Designing a nanobody against a Gemmatimonadota antitoxin

How does a binder grip a surface that is acidic on one side, basic on the other and greasy in between? That was the problem posed by this site on an antitoxin from Gemmatimonadota. A helix presented carboxylates beside a tyrosine, while a strand alternated arginines with leucines.

Here is the target, possibly one domain of the protein: MSIFTTKQYDALERAVVDGKRISVLRSGKREVVVVPRRLRLTGGREIIEATHPTTGDRLDIYIDEIERFEVVE

And here is the starting nanobody: EVQLLESGGGEVQPGGSLRLSCAASGFTFSSYAMSWYRQAPGKQREWVSTIYDDGSTDYAESVKGRFTISRDNAKNTLYLQMSSLRAEDTAVYYCAKGRSGIGFAHRERFNQYWGQGTLVTVKP

Predicted structure:
């Protein structure tokens, strides 16, 4: 079940388009700041393809594992 | 003004192939994700495939390995090469323009404009 509201999906899409960073909290993990690059569907699950802001390394974040996110200017 | 015009539909035998085209105008084609959706009679419209502004692609599981989405940015045209067609592929196929180059185009609400559709019929 999606835990995101329509407003949250719109904010996420806008962050991707504008190249903004997001802070993401997933259950049982430390909060991370990433640059979201693409939002897509893989294997029936929605993912954020992101990169680390410092290293550029790819990190895939499953939306169904996110407890909350915030756009970071 | 945005226009999307699909073509290439028709009747085909099971196992056959078709290539759909979608001629686009009224926007900077190369800047947007473009998708194919389909709607069988009596069913909800379902996502088939998306191609993003950088050329990367995603497919619904039911068509993976059989359909290939592509785009020609110089001709402002989106394509869907369909092969190994089955009866369940019978539907009206729609071209859709995303709200951005990289957003959630597989979710119907994130598409701004739609074509009129082209009918694909896979006959026994």
């Amino acid at each position: 079940m999606s835990i995101f509201t329509t407003k949250q999906y719109d904010a996420l899409e806008r962050a991707v388009v504008d190249g903004k960073r997001i802070s993401v909290l997933r259950s049982g993990k430390r909060e991370v700041v990433v640059v979201p690059r693409r939002l897509r569907l893989t294997g029936g699950r929605e993912i954020i393809e992101a990169t680390h802001p410092t290293t550029g390394d790819r990190l895939d974040i499953y939306i169904d594992e996110i407890e909350r996110f915030e756009v970071v200017e | 003004e945005v226009q999307l015009l699909e073509s290439g539909g028709g009747e085909v035998q099971p196992g056959g192939s078709l290539r759909l085209s979608c001629a686009a105008s009224g926007f900077t084609f190369s800047s947007y994700a473009m998708s194919w959706y389909r709607q069988a009679p009596g069913k909800q419209r379902e996502w088939v495939s998306t191609i993003y502004d950088d050329g990367s692609t995603d497919y619904a599981e039911s068509v993976k390995g059989r359909f290939t989405i592509s785009r020609d940015n110089a001709k402002n045209t989106l394509y869907l090469q369909m092969s190994s067609l089955r009866a369940e592929d019978t539907a009206v196929y729609y071209c859709a323009k995303g709200r951005s180059g990289i957003g959630f185009a597989h979710r119907e609400r994130f598409n701004q404009y739609w074509g009129q559709g082209t009918l694909v019929t896979v006959k026994p």

Everything I say about structure and binding rests on computed predictions, not on measurements. Residues are numbered sequentially along each chain, without an antibody numbering scheme.

At the start, aspartates in the nanobody's CDR2 loop paired with the target's Arg38 and Arg40. Its CDR3 loop brought arginines to the target's Asp10, Glu13 and Glu46, and hydrophobic side chains to Tyr9, Val16 and Leu39. Each trial mutated the running best, initially this design.

Trial 1. We began with D58E, R99Y, G103M and F104H. Asp58 had paired with the target's Arg40, and Arg99 with its Asp10 and Glu13. Gly103 had grazed the target, while Phe104 lay against its Tyr9, Leu39 and Ile63. Owing to these mutations, the predicted complex weakened, and the starting design stayed. No reliable pose emerged, so lost salt bridges and a more polar residue at 104 were only plausible causes.

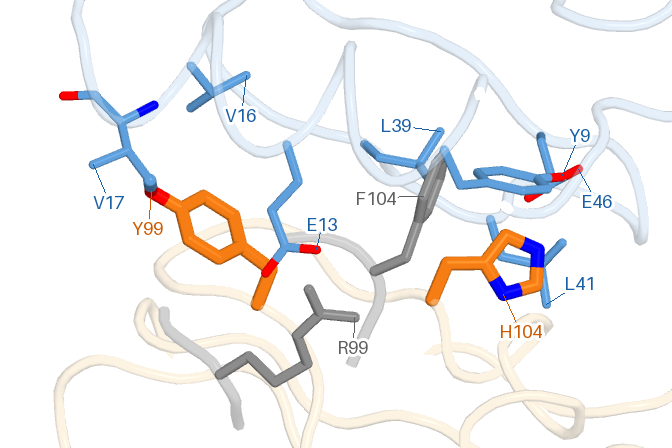
F104H and R99Y are shown with old side chains gray, new ones orange, and target residues, including Tyr9, Glu13 and Leu39, blue. In every panel, a dashed line is a polar contact in that particular model; the text goes by what most predictions agree on, which may be fewer bonds.

Trial 2. Next came D54Y, D58Q, R99F and F104M. Asp54 and Asp58 had paired with the target's arginines and Arg99 with its helix carboxylates, while Phe104 covered its hydrophobic patch. From what the model said, this set likely diminished binding, and it was dropped. The pose was uncertain, but removing complementary charges on both sides may have been costly.

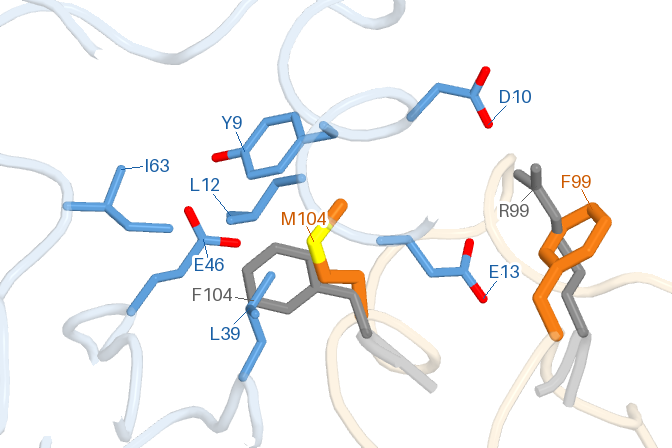
F104M and R99F are shown near target Tyr9, Asp10, Glu13 and Leu39.

Trial 3. S100P and F104L changed a serine that hydrogen-bonded to the target's Glu13 and, again, the phenylalanine on its hydrophobic patch. Between this variant and the running best, the predicted advantage went to the running best. No dependable structure showed why, although proline lacks serine's hydroxyl and leucine offers less surface than phenylalanine, which perhaps mattered in this setting.

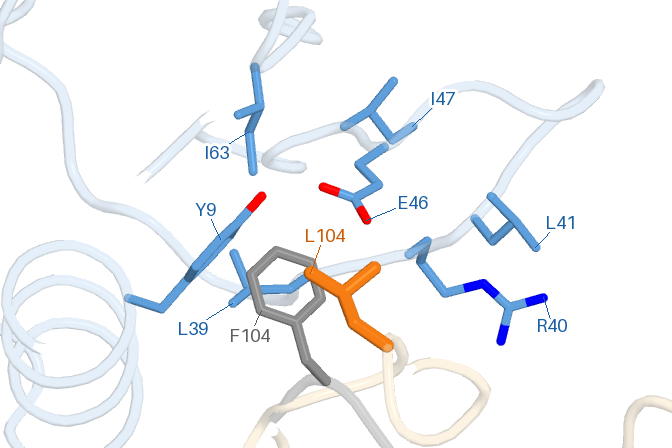
F104L is shown among target Tyr9, Leu39, Leu41 and Ile63.

Trial 4. Y52Q and Q112D replaced a tyrosine resting on the target's Arg40 and a glutamine with no lasting target contact. Owing to the pair, the modelled complex strengthened, and this became the running best. Gln52 lay against the target's Arg38 and hydrogen-bonded to it and to the Leu39 backbone. A flexible amide plausibly suited the exposed strand, though this trial did not separate the mutations.

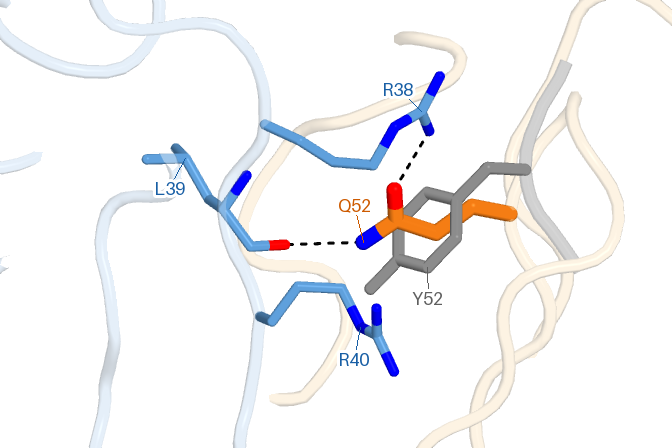
Y52Q is shown beside target Arg38, Leu39 and Arg40.

Trial 5. Then came S56D, S100P, G101K and F104L. Ser56 and Gly101 had only brushed the target's Arg40 and Arg38, respectively. Ser100 had bonded to its Glu13, and Phe104 had touched its Tyr9, Leu12, Leu39 and Ile63. According to the model, the set likely enhanced binding, and all four were carried forward. The pose shifted: Asp56 paired with target Arg40 and hydrogen-bonded to Thr42, Lys101 met target Val16 and bonded backbone to backbone with Leu39, and Leu104 touched target Tyr9, Leu39, Arg40 and Glu46. Pro100 made no steady contact. Gln52 moved to the target's Arg40 and Leu41 backbone, and Asp54 also gained Arg40. Notice that S100P and F104L had lost in trial 3, so their effect may have depended on their neighbours and the pose.

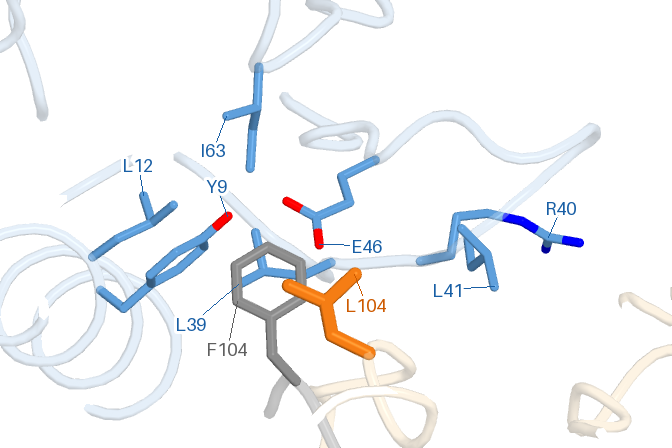
F104L is shown with target Tyr9, Leu39, Arg40 and Glu46.

Trial 6. K101G and L104R altered the lysine on the target's Val16 and Leu39 and the leucine between its Tyr9 and strand. Set against this variant, the running best held a large predicted advantage. The model found no trustworthy pose. Glycine may have loosened the loop, and arginine may have put charge among hydrophobic groups.

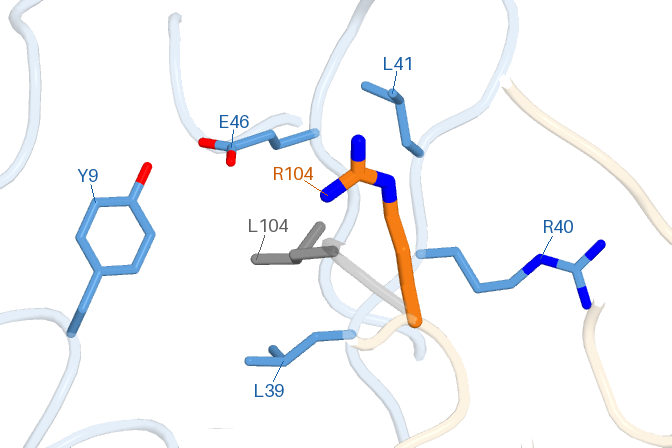
L104R is shown amid target Tyr9, Leu39, Leu41 and Glu46.

Trial 7. Q52Y alone restored tyrosine where glutamine touched the target's Arg40 and bonded to its Leu41 backbone. Owing to this one mutation, the predicted complex weakened greatly, so Gln52 stayed. Without a reliable pose, I could only infer that the ring fitted this strand less well than the slimmer amide.

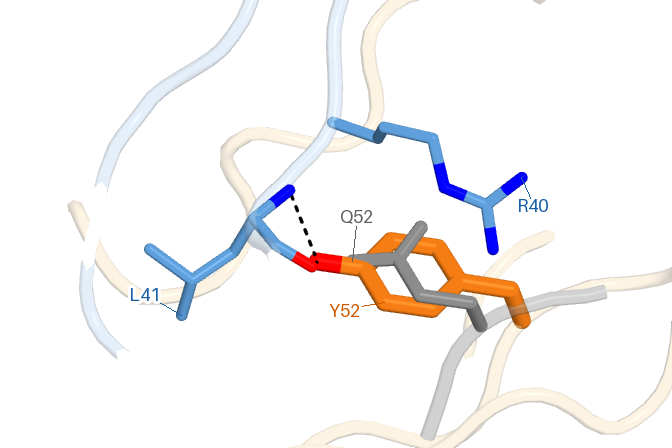
Q52Y is shown next to target Arg40 and Leu41.

Trial 8. R99K exchanged an arginine that leaned on the target's Glu13 and formed a salt bridge with it. From what the model said, this likely had no effect on binding, and Arg99 was retained. Lysine kept the salt bridge, suggesting that either positive side chain could serve.

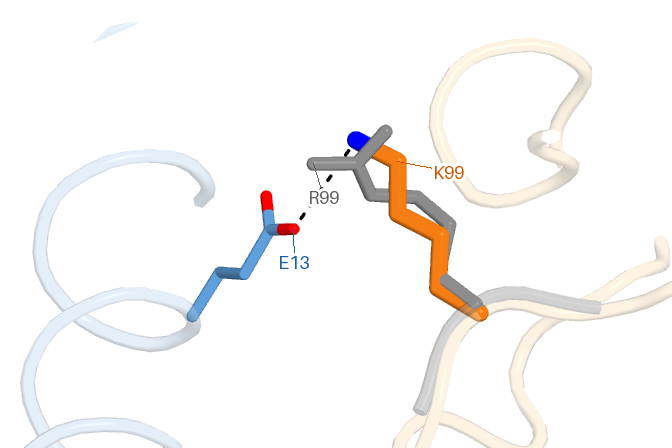
R99K is shown with target Glu13.

Trial 9. R107N changed an arginine that lay on the target's Tyr9, hydrogen-bonded to it and paired with its Glu46. In predicted binding, the running best came out ahead. Asn107 scarcely reached target Ser2 and Tyr9, although the binder's Arg109 now settled on that tyrosine. Asparagine apparently lacked the length and charge to link Tyr9 and Glu46.

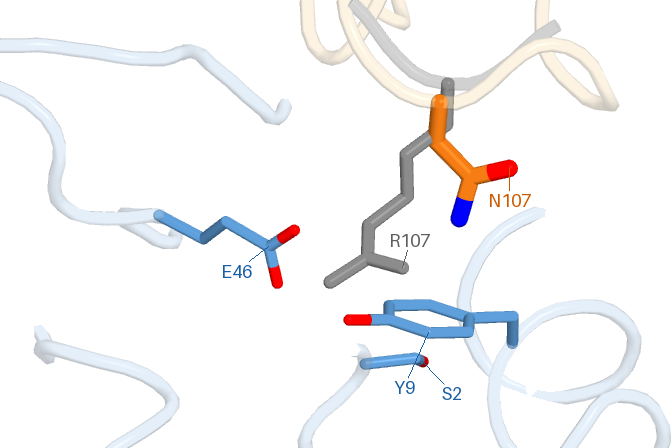
R107N is shown near target Ser2, Tyr9 and Glu46.

Trial 10. Q52E, K101Y, H106M and R109K came together. Gln52 and Lys101 had bonded to the target's strand backbone, His106 had touched its Leu41 and bonded to Glu46, and Arg109 had paired with its Asp10. With these mutations, the computed complex weakened sharply, and none was kept. No convincing pose remained, and the loss could not be pinned on any one change.

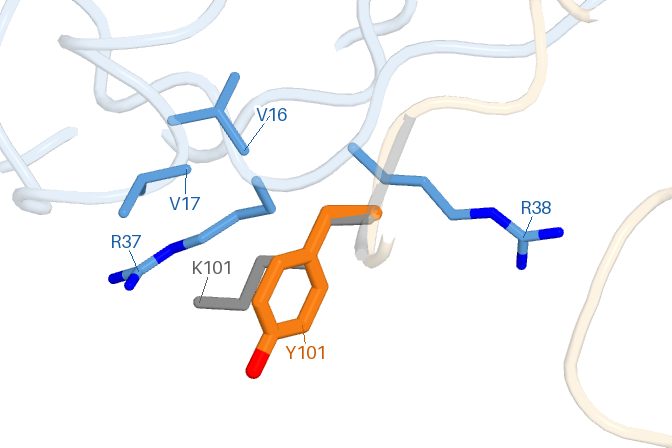
K101Y is shown beside target Val16, Val17, Arg37 and Arg38.

Trial 11. Q52Y and K101G reverted the glutamine on the target's Arg40 and Leu41 and the lysine on its Val16 and Leu39. The model indicated that they likely diminished binding greatly, and the running best stood. Tyr52 kept the bond to the Leu41 backbone but left Arg40, while Gly101 hardly touched the target. Hydrogen bonds from binder Asp56 to target Thr42 and from binder Gly103 to target Leu41 also vanished, suggesting a loosening along the strand.

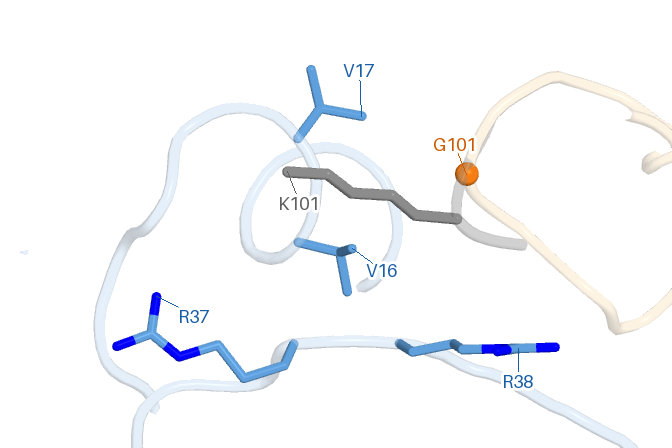
K101G is shown near target Val16, Val17, Arg37 and Arg38.

Trial 12. N111V replaced a CDR3 asparagine that had no persistent contact with the target. Against the running best, the predicted advantage went to the variant, which took its place. Val111 made no steady contact either, but the binder's Leu104 gained contact with target Leu41. Valine may have adjusted the loop's shape, though the contacts did not establish how.

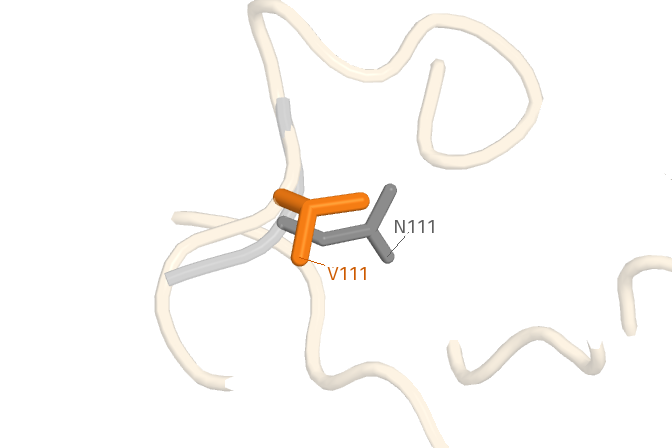
N111V is shown with no target residue close enough to draw.

Trial 13. D56S, K101G, I102T and G103V followed. Asp56 had held the target's Arg40 and Thr42, Ile102 had covered its Glu13, Val16 and Leu39, and Lys101 and Gly103 had paired with its strand backbone. Owing to this set, the modelled complex weakened greatly, and the variant was discarded. The pose was unresolved, but valine may have crowded the backbone pairing while the other changes removed charge and packing.

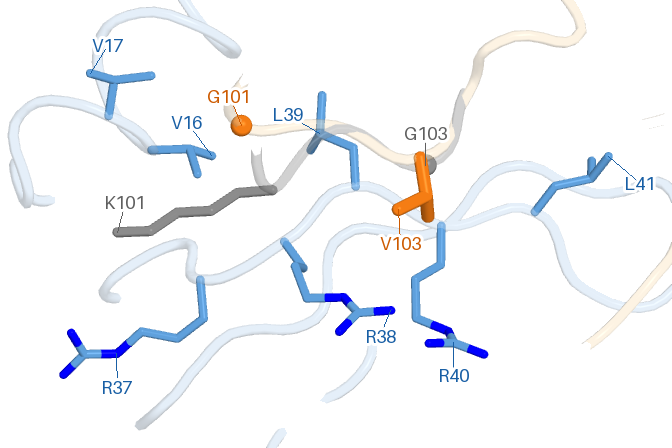
K101G and G103V are shown with target Val16, Arg38, Leu39 and Leu41.

Trial 14. G103R and H106I changed the glycine bonded to the target's Leu39 and Leu41 backbone and the histidine on its Leu41 and Glu46. By the model's account, binding likely fell a long way, so neither was adopted. No pose could be trusted. Arginine may have lacked room, and isoleucine's side chain could not hydrogen-bond to Glu46.

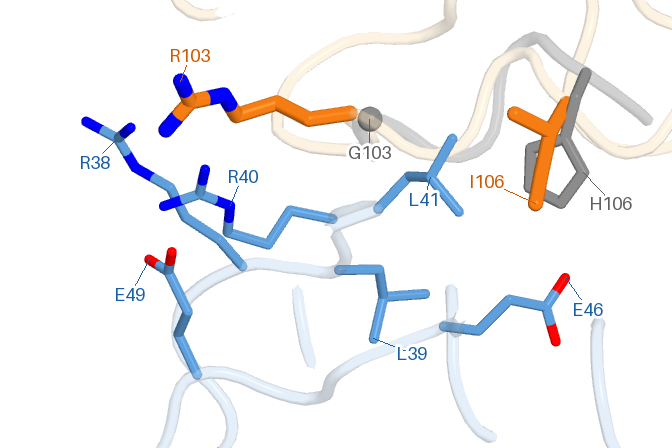
G103R and H106I are shown near target Leu39, Leu41 and Glu46.

Trial 15. H106Y alone replaced that same histidine on the target's Leu41 and Glu46. The computed comparison favored the running best by a wide margin. Tyrosine kept the local contacts, including the hydrogen bond, but binder Trp47, Gln52 and Asp56 lost contacts with target Leu41, Arg40 and Thr42, respectively. The larger ring probably displaced the neighbouring interface.

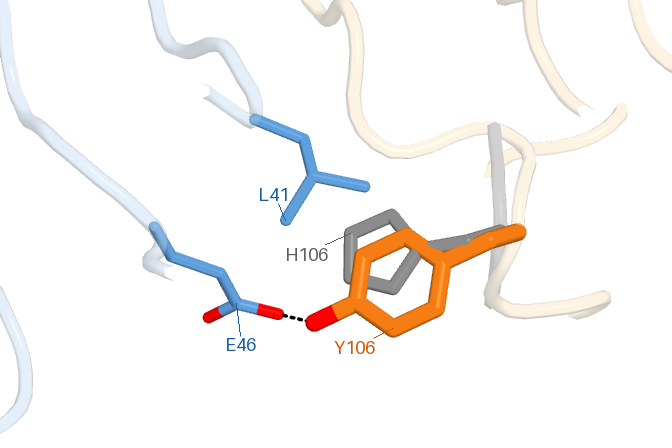
H106Y is shown against target Leu41 and Glu46.

Trial 16. D53W replaced a CDR2 aspartate that formed a salt bridge with the target's Arg38. Owing to this mutation, the predicted complex strengthened, and it became the running best. Trp53 lay against target Arg38 and Arg40, while binder Gly103 lost its backbone bond to target Leu41. An indole can pack broadly on arginine and attract its charge, which may have outweighed both that loss and the salt bridge.

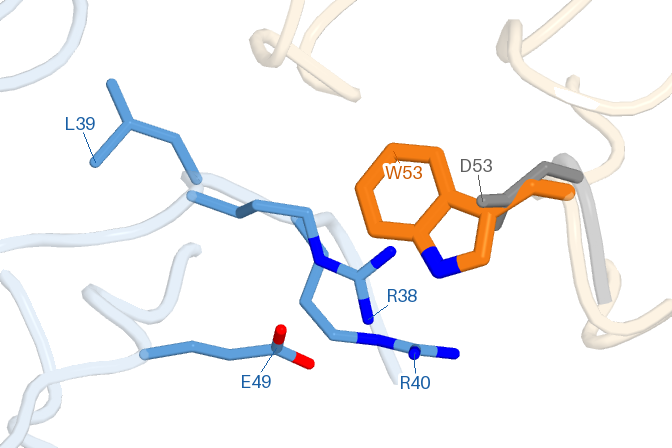
D53W is shown beside target Arg38, Leu39 and Arg40.

That variant was the best overall, with predicted binding far better than at the start. It carried Y52Q, D53W, S56D, S100P, G101K, F104L, N111V and Q112D.

Here is its sequence: EVQLLESGGGEVQPGGSLRLSCAASGFTFSSYAMSWYRQAPGKQREWVSTIQWDGDTDYAESVKGRFTISRDNAKNTLYLQMSSLRAEDTAVYYCAKGRPKIGLAHRERFVDYWGQGTLVTVKP

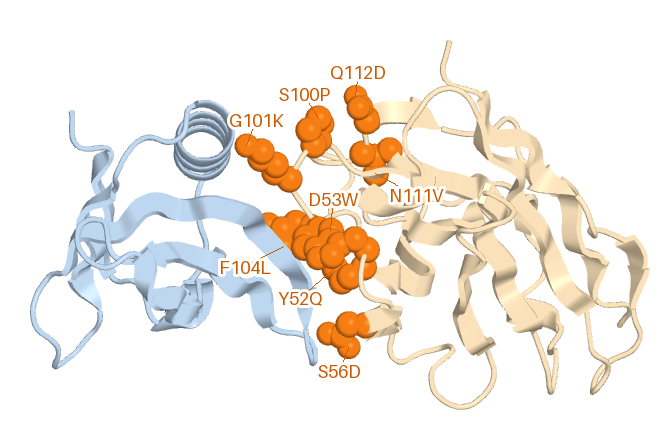
The whole final complex is shown with the target pale blue, the binder pale orange and the mutated side chains as orange spheres.

So what did this target want from a binder? Along its basic strand, the predictions favored a CDR2 with glutamine at 52 to reach the backbone, tryptophan at 53 to cover the arginines, and aspartates at 54 and 56 to pair with target Arg40. Facing its carboxylates, they favored positive side chains: arginine or lysine at binder position 99, and arginine at 107, with Arg109 also forming salt bridges.

In between, the favored binder laid Lys101 and Gly103 along the target's backbone and used Trp47, Ile102, Leu104, His106 and Phe110 to cover its hydrophobic surface, with Val111 apparently helping indirectly. Many of these positions were never tested alone.

The predictions argued against tyrosine at binder positions 52 and 106 and a short, neutral residue at 107. Less certainly, since these came in combinations, they disfavored glycine at 101, bulk at 103 and charge at 104.